A minibinder against the GlmZ(sRNA)-inactivating NTPase

A proline sits in a loop just beyond a short strand of the target, the GlmZ(sRNA)-inactivating NTPase of Gammaproteobacteria, and marks the site addressed by this 63-residue minibinder. Every structure and binding outcome here comes from computation, and none has been measured at the bench.

Target sequence: MLQLVILSGRSGSGKSTALDQLEDAGFYCVDNIPIQLLPFLPDALKGKYSRIALNLDIRNISDWQQDLSNIITQLKSVADVVVVYMDSSNQSLLKRYSETRRVHPLSLMQAGLSLEEAIVEEGDLLRPIREMSDLFIDTSELSIHDLNKIITNKVLNKKAGHLRLVFQSFGFKFGIPTDADYVFDARFLPNPHWDENLRPLTGLDRPVQEFLKQHDEVQAFIDKISSCIEDWLPMLEQNNRSYVTVAIGCTGGKHRSVYVTESLGWYFASRHSDVAIVHREQNKHDK

Starting binder: GYTITVRTEPDYIEVLLRRDSGTEPALEAYLSPNRVLFVVRGDLTNDEMIDVSRVMARQLRAQ

Predicted structure:
């Protein structure tokens, strides 16, 4: 079955970087495709290419009415389509444009539109595809290496036609992941941060794991979450979803959330055909 | 009308849609082994899109 990754999102959010990574991973890339050509794409590539990544030309988006929703629905009937919406905060986008001195695409189309207005207007134009997205990637605080890791873990090697179960750790001080379907708060669990020897480590390090294993309430927390997800998973699969994201949070996103996320991920790896683990706050360069 | 031309270069295939009334191509597509890049100038008619899609399909399948 043809696999199709649609990259969308506001200009400056990292779409070109993600497209390049998918090309390096063996996807045939379709850069800046007019929306009206999308319906013809599967037949044009069928039998020649099995994995396609594309981004959309936003300039035509204002001229179609509800056609984008119908087009994506049609594509999903003949291909395994994943819509990835990439975005950054207005502040981050403004900063990136100021530093690069790039002209916003909408400013080229409409005289008198300020950069800030163009950024907001682009978000409004893209709202229909954002609402249809299977994955959301907030790139506000991501390095290129962080983005590459997320694409690797969430997008690459997905089994076509199967639900990918994603377990993701995060820190509440950095905000709840926008694409999380379920969020569990691990802040009431014993906190390794107060041990000077554990503080610089993460939930991937054995001393932190050993600390947390000593507390029955940590395993009980893992067991309750795994039981809930295991009970719900058959119904989630029947909803024809490409992804389900279970997010586990603690304050900093480095100790408790990481350990619980790893535990859940490995528990389901033997029980479900497609499982991914993502540690959002784990260092951007594991050095 | 309009015409669609295909030109084979060493590293890419160029597909251009030119209208009889225009000086610049309304659509350009640059095909290489691993990607295609589109440049579109303004709105295209449904007939233009259908014809471009047919030409693109032939070129992609021939690779």
């Amino acid at each position: 079955m043809l696999q199709l990754v649609i990259l969308s999102g506001r200009s400056g959010s990292g779409k070109s970087t993600a497209l390049d990574q998918l090309e390096d991973a063996g996807f045939y890339c379709v850069d800046n495709i007019p929306i009206q050509l999308l319906p013809f794409l599967p037949d044009a590539l069928k039998g020649k290419y099995s994995r396609i990544a594309l981004n959309l030309d936003i300039r035509n988006i204002s001229d179609w009415q509800q056609d984008l929703s119908n087009i994506i629905t049609q594509l999903k009937s003949v291909a395994d389509v994943v819509v990835v919406y990439m975005d950054s905060s207005n502040q981050s986008l403004l900063k990136r444009y100021s530093e690069t001195r790039r002209v916003h695409p909408l400013s080229l189309m409409q005289a008198g539109l300020s950069l800030e207005e163009a950024i907001v207007e682009e978000g409004d134009l893209l709202r229909p595809i954002r609402e249809m997205s299977d994955l959301f990637i907030d790139t506000s605080e991501l390095s290129i290496h962080d983005l590459n890791k997320i694409i690797t873990n969430k997008v690459l090697n997905k089994k076509a036609g199967h639900l990918r179960l994603v377990f993701q750790s995060f820190g509440f001080k950095f905000g709840i992941p926008t694409d999380a379907d379920y969020v569990f708060d691990a802040r009431f669990l014993p906190n390794p941060h107060w041990d000077e020897n554990l503080r610089p480590l993460t939930g991937l390090d054995r001393p932190v794991q050993e600390f947390l294993k000593q507390h029955d309430e940590v395993q009980a927390f893992i067991d309750k979450i795994s039981s809930c997800i295991e009970d719900w998973l058959p119904m989630l699969e029947q909803n024809n979803r490409s992804y389900v994201t279970v997010a586990i949070g603690c304050t900093g996103g480095k100790h408790r959330s990481v350990y619980v996320t790893e535990s859940l991920g490995w528990y389901f790896a033997s029980r479900h055909s497609d499982v991914a683990i993502v540690h959002r706050e784990q260092n951007k360069h594991d050095k | 009308g309009y015409t669609i031309t295909v030109r084979t270069e060493p590293d890419y295939i160029e597909v251009l849609l030119r209208r009889d009334s225009g000086t610049e191509p309304a659509l350009e597509a640059y095909l290489s082994p691993n990607r295609v890049l589109f440049v579109v100038r303004g709105d295209l008619t449904n007939d233009e899109m259908i014809d471009v899609s047919r030409v693109m399909a032939r070129q992609l399948r021939a690779q």

The proline is target Pro34, and the strand runs from Tyr28 to Asp31. The binder's fourth strand pairs with it through backbone hydrogen bonds, while the binder's helix lies against target Gln36, Leu37, Phe40 and Ala44. Each mutant is compared with the parent sequence, meaning the best design so far.

1. S32T/L37D is predicted to be helpful and becomes the parent sequence. In the binder's third strand, Thr32 keeps the backbone hydrogen bond that serine makes to target Tyr28. In the fourth, Asp37 replaces a leucine resting on target Asp31, bringing like charges together. That would normally be unfavorable, so the contacts do not explain the gain, and neither mutation can be credited alone.

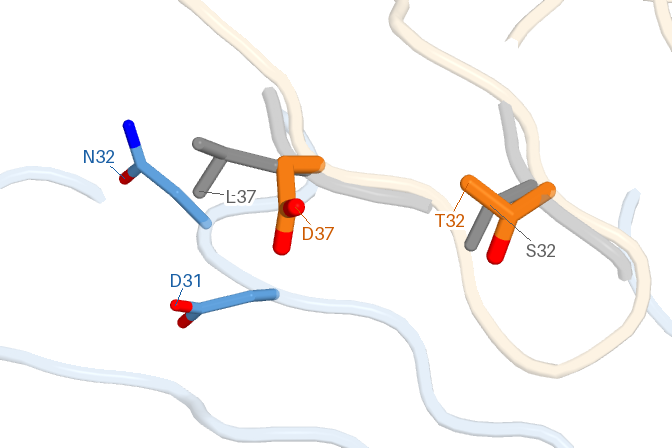
Binder mutations S32T/L37D near target Asp31 and Asn32, with old side chains in gray, new ones in orange and target residues in blue. In every panel, a dashed line is a polar contact in that particular model; the discussion ignores those that don't recur across predictions.

2. R58E is predicted to be harmless, with no gain, and the parent sequence stays. Neither arginine nor glutamate at this position on the binder's helix holds a lasting contact with the target, which probably explains why the charge can be reversed.

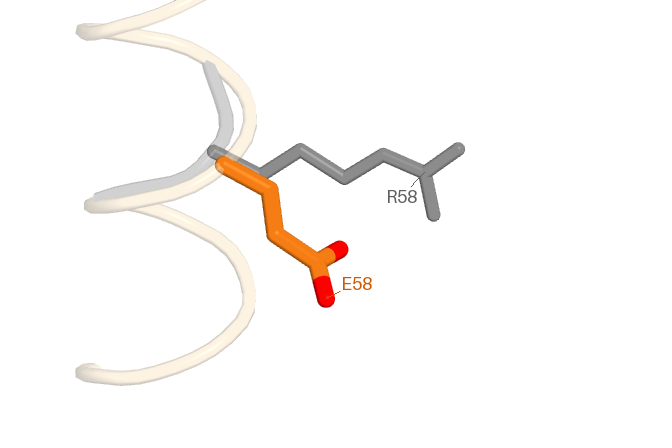
Binder mutation R58E, with no target residue near enough to draw.

3. F38N/V40A is predicted to weaken binding greatly and is dropped. Phe38, in the binder's fourth strand, lies against target Val30, Asn32, Ile33, Pro34 and Leu37. Asparagine keeps the backbone bonds and adds a hydrogen bond to the backbone of target Asp31, but no longer reaches Val30 or Leu37. Binder Ala40 only grazes Pro34, where valine sits snugly, and the helix loses contacts with target Phe40 and Tyr49. Lost nonpolar packing is the likely cause, though either mutation could contribute.

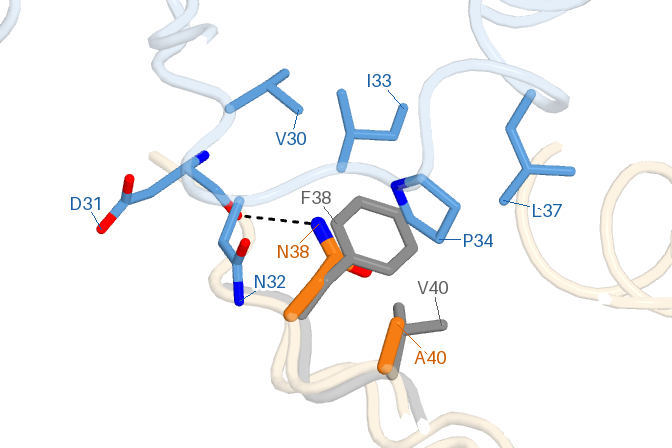
Binder mutations F38N/V40A beside target Val30 through Pro34 and Leu37.

4. E14R/R61K is predicted to be tolerated, leaving the parent sequence in place. Position 14, in the binder's second strand, has no stable target contact with either charge. Near the end of the binder's helix, Arg61 hydrogen-bonds to the backbone of target Asp43, whereas lysine only brushes target Lys48. That bond appears dispensable.

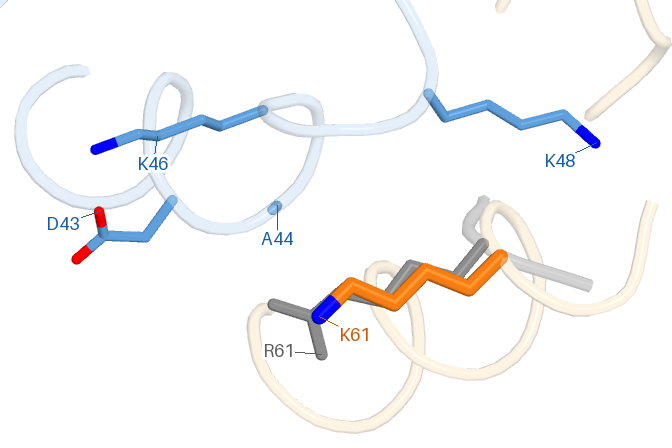
Binder mutation R61K with target Asp43, Ala44, Lys46 and Lys48.

5. With V52E, predicted affinity holds about level, and the mutation is not kept. Valine on the binder's helix touches target Leu37, while glutamate finds no regular partner. Binder Asn46 gains contacts with target Gln36 and Trp64, and binder Met49 with Pro34, as others with target Phe40, Ala44 and Tyr28 disappear. These gains and losses may roughly cancel.

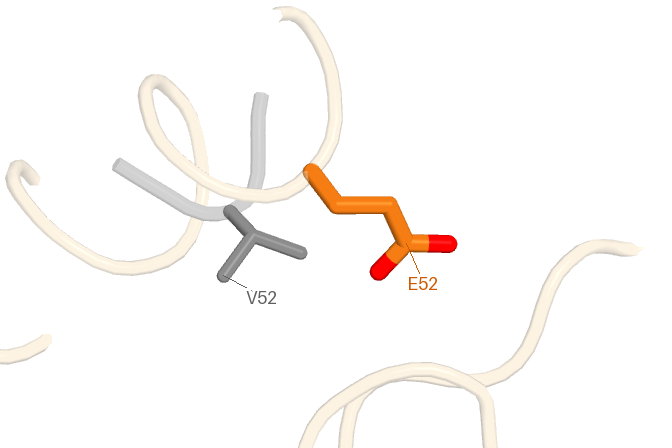
Binder mutation V52E, with the old binder overlaid on the new pose and no target residue near enough to draw.

6. The calculation is indifferent to N34I, so the parent sequence stands. In the loop before the binder's fourth strand, both asparagine and isoleucine lean on target Glu23 and bond backbone to backbone with Cys29. A main-chain bond can survive a change from polar to nonpolar, which plausibly accounts for the result.

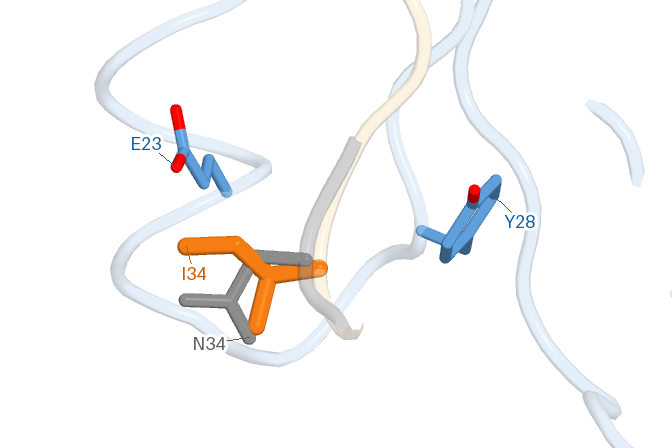
Binder mutation N34I near target Glu23 and Tyr28.

7. F38L/D43E is predicted to be severely damaging and is discarded. Binder Leu38 still pairs with the backbone of target Asp31 and touches Asn32 and Ile33, but loses Val30, Pro34, Leu37 and the backbone bond to Asn32. In a binder loop, Glu43 gains a hydrogen bond to target Ser62 while remaining, like the aspartate, near the negative Asp63. Binder Val52 also leaves target Leu37. The mutations are not separated, but leucine's shorter reach suggests that being hydrophobic is not enough at position 38.

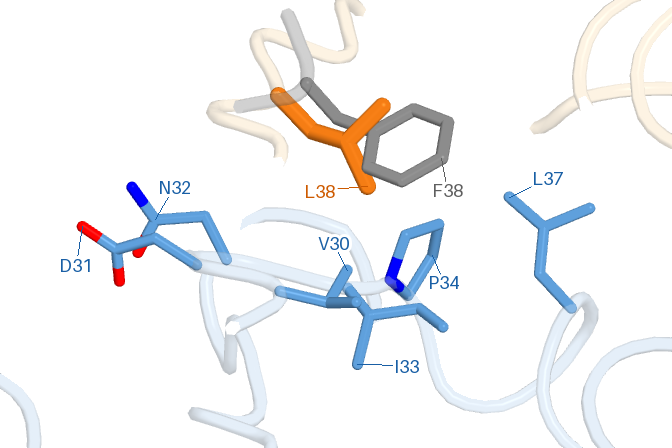
Binder mutation F38L among target Val30 through Pro34 and Leu37.

8. R35F/F38G is strongly disfavored by the calculation and is not carried forward. In the parent sequence, binder Arg35 forms salt bridges with target Glu23 and Asp31, and Phe38 covers the patch around Pro34. The mutant has no reliable placement on the target, so its contacts cannot be read. Removing both the charge and the ring at position 38 may leave the strand too little grip, and glycine also tends to destabilize strands.

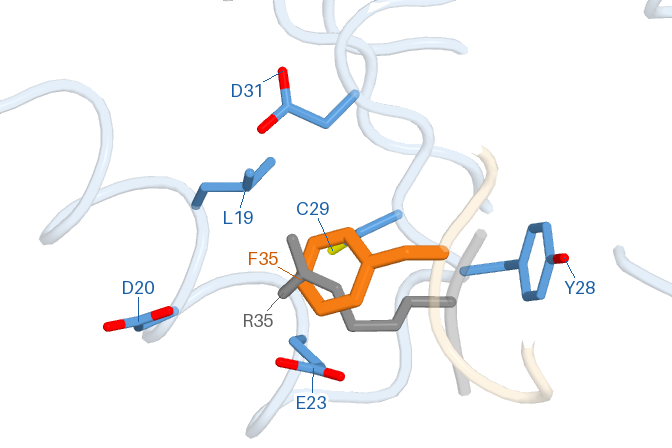
Binder mutation R35F with target Leu19, Asp20, Glu23, Tyr28, Cys29 and Asp31.

9. Predicted affinity falls steeply with L27R, and the parent sequence is retained. Leu27, in the binder's third strand, makes only glancing contact with target Pro34 and Leu37. Arginine presses against Pro34, but binder Val40 loses that proline, and binder Val52 and Leu60 lose target Leu37 and Tyr49. This mutation acts alone, and a likely reading is that a long, charged side chain disturbs the nonpolar packing around it.

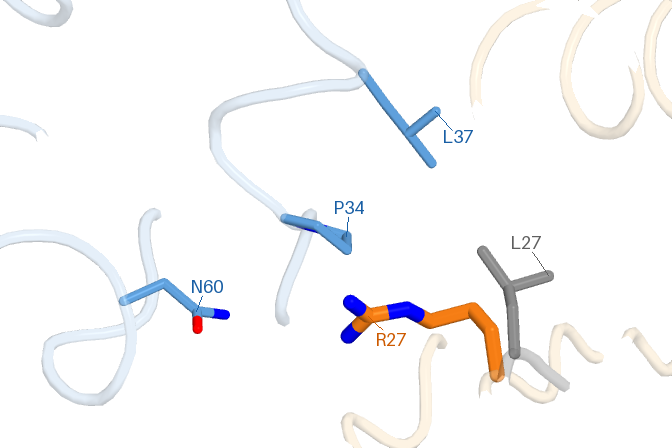
Binder mutation L27R near target Pro34, Leu37 and Asn60.

10. P25L is predicted to strengthen binding, and this mutant becomes the parent sequence. Neither residue at this position in the binder's third strand stays in contact with the target. Elsewhere, binder Leu27 settles on target Pro34, and binder Asn46 hydrogen-bonds to Gln36 and meets Trp64. Backbone bonds to target Tyr28 from Thr32 and to Asn32 from Phe38 are lost, as is binder Val40's contact with Pro34. The benefit appears indirect: proline lacks a backbone NH and fits strands poorly, so leucine may let the sheet sit better.

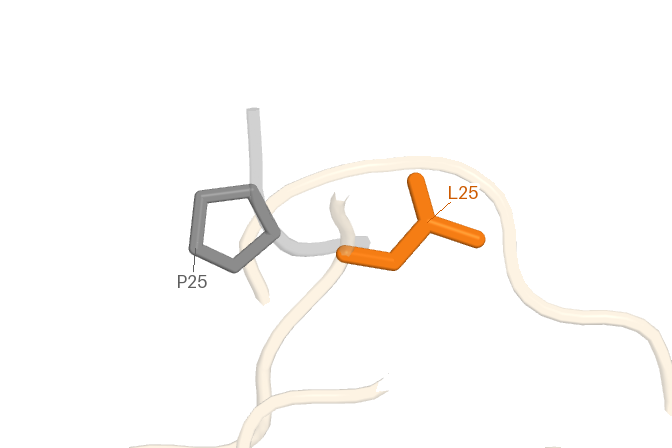
Binder mutation P25L, with the old binder overlaid on the new pose and no target residue near enough to draw.

11. T32Y/P33L is predicted to be harmless but no better, and is set aside. Binder Thr32 now only skims target Tyr28, and tyrosine in its place has no persistent contact. In the adjoining binder loop, Pro33 lightly touches target Tyr28 and Tyr49, and leucine only Tyr28. Binder Phe38 loses its packing against target Asn32, but this corner seems to contribute little.

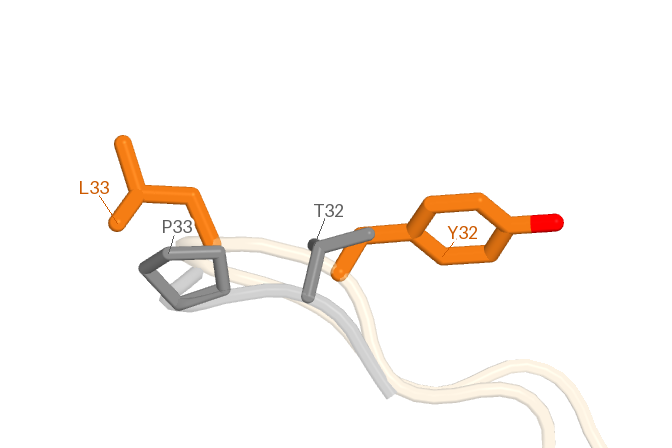
Binder mutations T32Y/P33L, with no target residue near enough to draw.

12. R35F/V36H is predicted to be very harmful and is rejected. Binder Phe35 rests on target Leu19, Cys29 and Asp31, but the salt bridges with Glu23 and Asp31 vanish, along with a backbone bond to Tyr28. Binder His36 keeps the strand pairing and hydrogen-bonds to Tyr28, yet loses valine's contact with Val30. New hydrogen bonds from binder Asp37 and Arg61 to target Asn32 and Asp43 do not compensate. Leaving the acidic patch without a positive partner is a plausible cause, although histidine may share the blame.

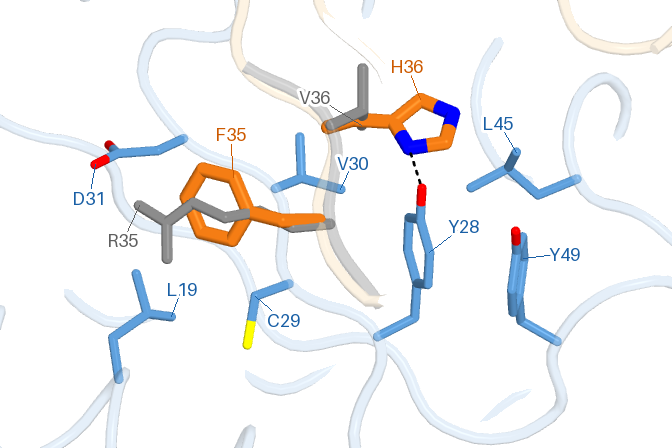
Binder mutations R35F/V36H with target Leu19, Tyr28 through Asp31, Leu45 and Tyr49.

13. M49I leaves predicted affinity essentially unchanged and is not adopted. On the binder's helix, methionine and isoleucine both lie against target Pro34 and Gln36. A flexible chain and a branched one appear to provide similar nonpolar cover.

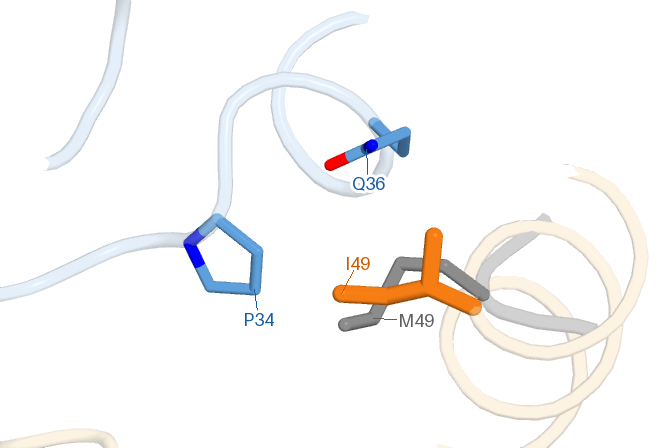
Binder mutation M49I against target Pro34 and Gln36.

14. N34M/N46Y is predicted to be tolerated, and the parent sequence does not change. Binder Met34 keeps the contacts with target Glu23 and Cys29 and extends to Gly26 and Phe27. On the binder's helix, Tyr46 trades a hydrogen bond to target Gln36 for one to Asp67, and lies against both residues and Trp64. Binder Arg61 also regains its bond to the backbone of target Asp43. A broader interface does not necessarily raise predicted affinity.

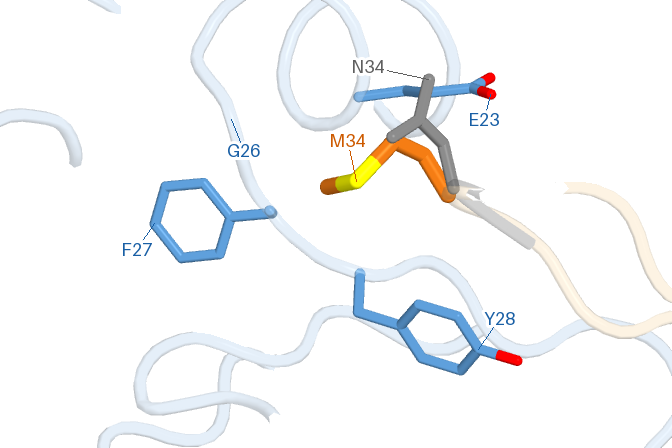
Binder mutation N34M with target Glu23, Gly26, Phe27 and Tyr28.

15. V36I/D37L is neither favored nor disfavored by the calculation, and is not kept. Binder Ile36 preserves the pairing with target Cys29 and Asp31 and the contact with Tyr28, but loses Val30. Restoring binder Leu37 replaces the like-charge approach to Asp31 with packing, and Phe38 recovers its backbone bond to target Asn32. The effects could offset each other, but the aspartate introduced in mutant 1 does not appear essential.

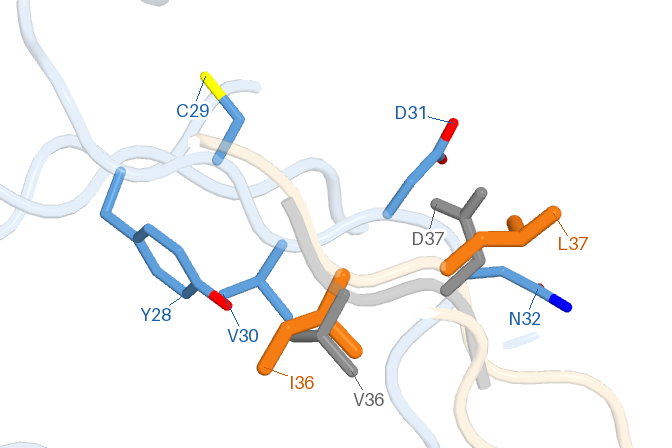
Binder mutations V36I/D37L along target Tyr28 through Asn32.

16. F38V/S53E is predicted to be highly damaging and is dropped. No trustworthy model of the complex emerges, so only the old contacts offer clues. Valine is probably too short to span target Val30, Pro34 and Leu37 as binder Phe38 does. On the binder's helix, glutamate puts a charge where the small Ser53 nestles against target Leu37 and Phe40. Either change could be responsible.

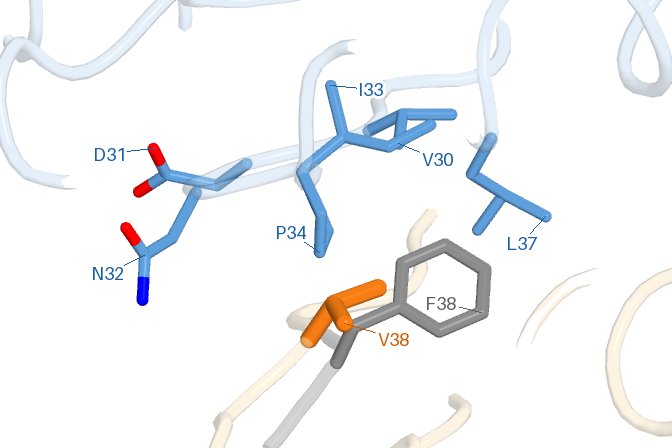
Binder mutation F38V beside target Val30 through Pro34 and Leu37.

17. L31N is predicted to be harmless, without improving on the parent sequence. Leucine and asparagine at this position in the binder's third strand both just graze target Tyr28, so there is probably little interaction to lose.

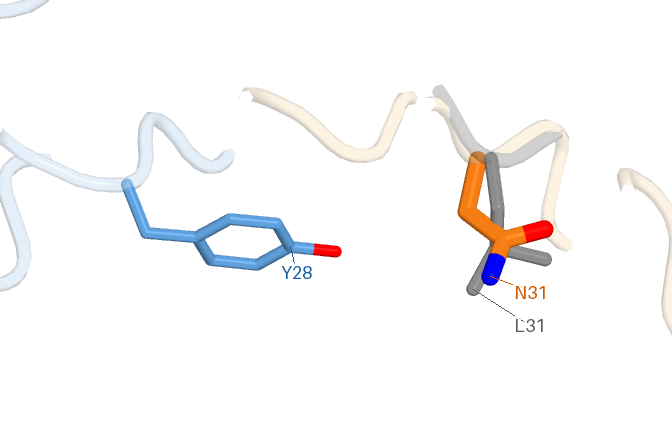
Binder mutation L31N near target Tyr28.

The best design overall is mutant 10, which carries P25L/S32T/L37D. It is predicted to bind far better than the starting binder, with a confidently modelled interface.

Final binder: GYTITVRTEPDYIEVLLRRDSGTELALEAYLTPNRVDFVVRGDLTNDEMIDVSRVMARQLRAQ

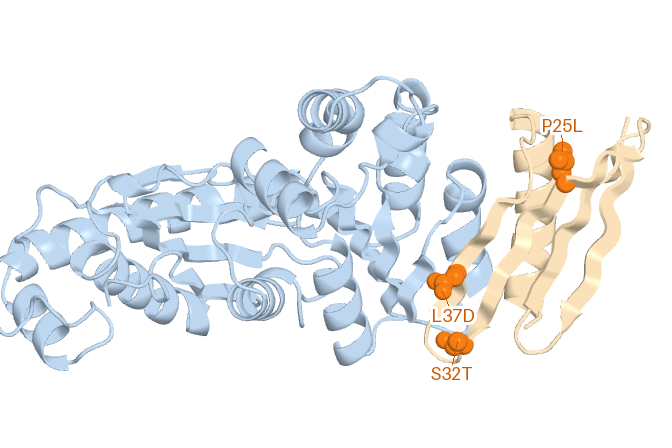
The whole final complex, with the target in pale blue, the binder in pale orange and side chains that differ from the start as orange spheres.

The predictions favor a binder strand that pairs with target Cys29 and Asp31 through the backbones of positions 34, 36 and 38. They favor arginine at binder position 35, facing target Glu23 and Asp31, and a branched nonpolar residue at 36 against Tyr28. At 38 they favor phenylalanine, spanning target Val30, Ile33, Pro34 and Leu37. Every replacement of Arg35 or Phe38 is strongly disfavored, though each comes with a second mutation.

Around this strand, the predictions favor leucine at binder position 27 beside target Pro34, and leucine over proline at 25. The binder's helix completes the modelled interface, with methionine or isoleucine at 49 against target Pro34 and Gln36, and the small Ser53 and Ala57 over Phe40. Binder positions 14, 31 to 34, 37, 46, 52, 58 and 61 accept the alternatives tried. The changes to avoid are arginine at 27 and, less certainly, a smaller residue at 38, loss of the positive charge at 35, histidine at 36 or glutamate at 53.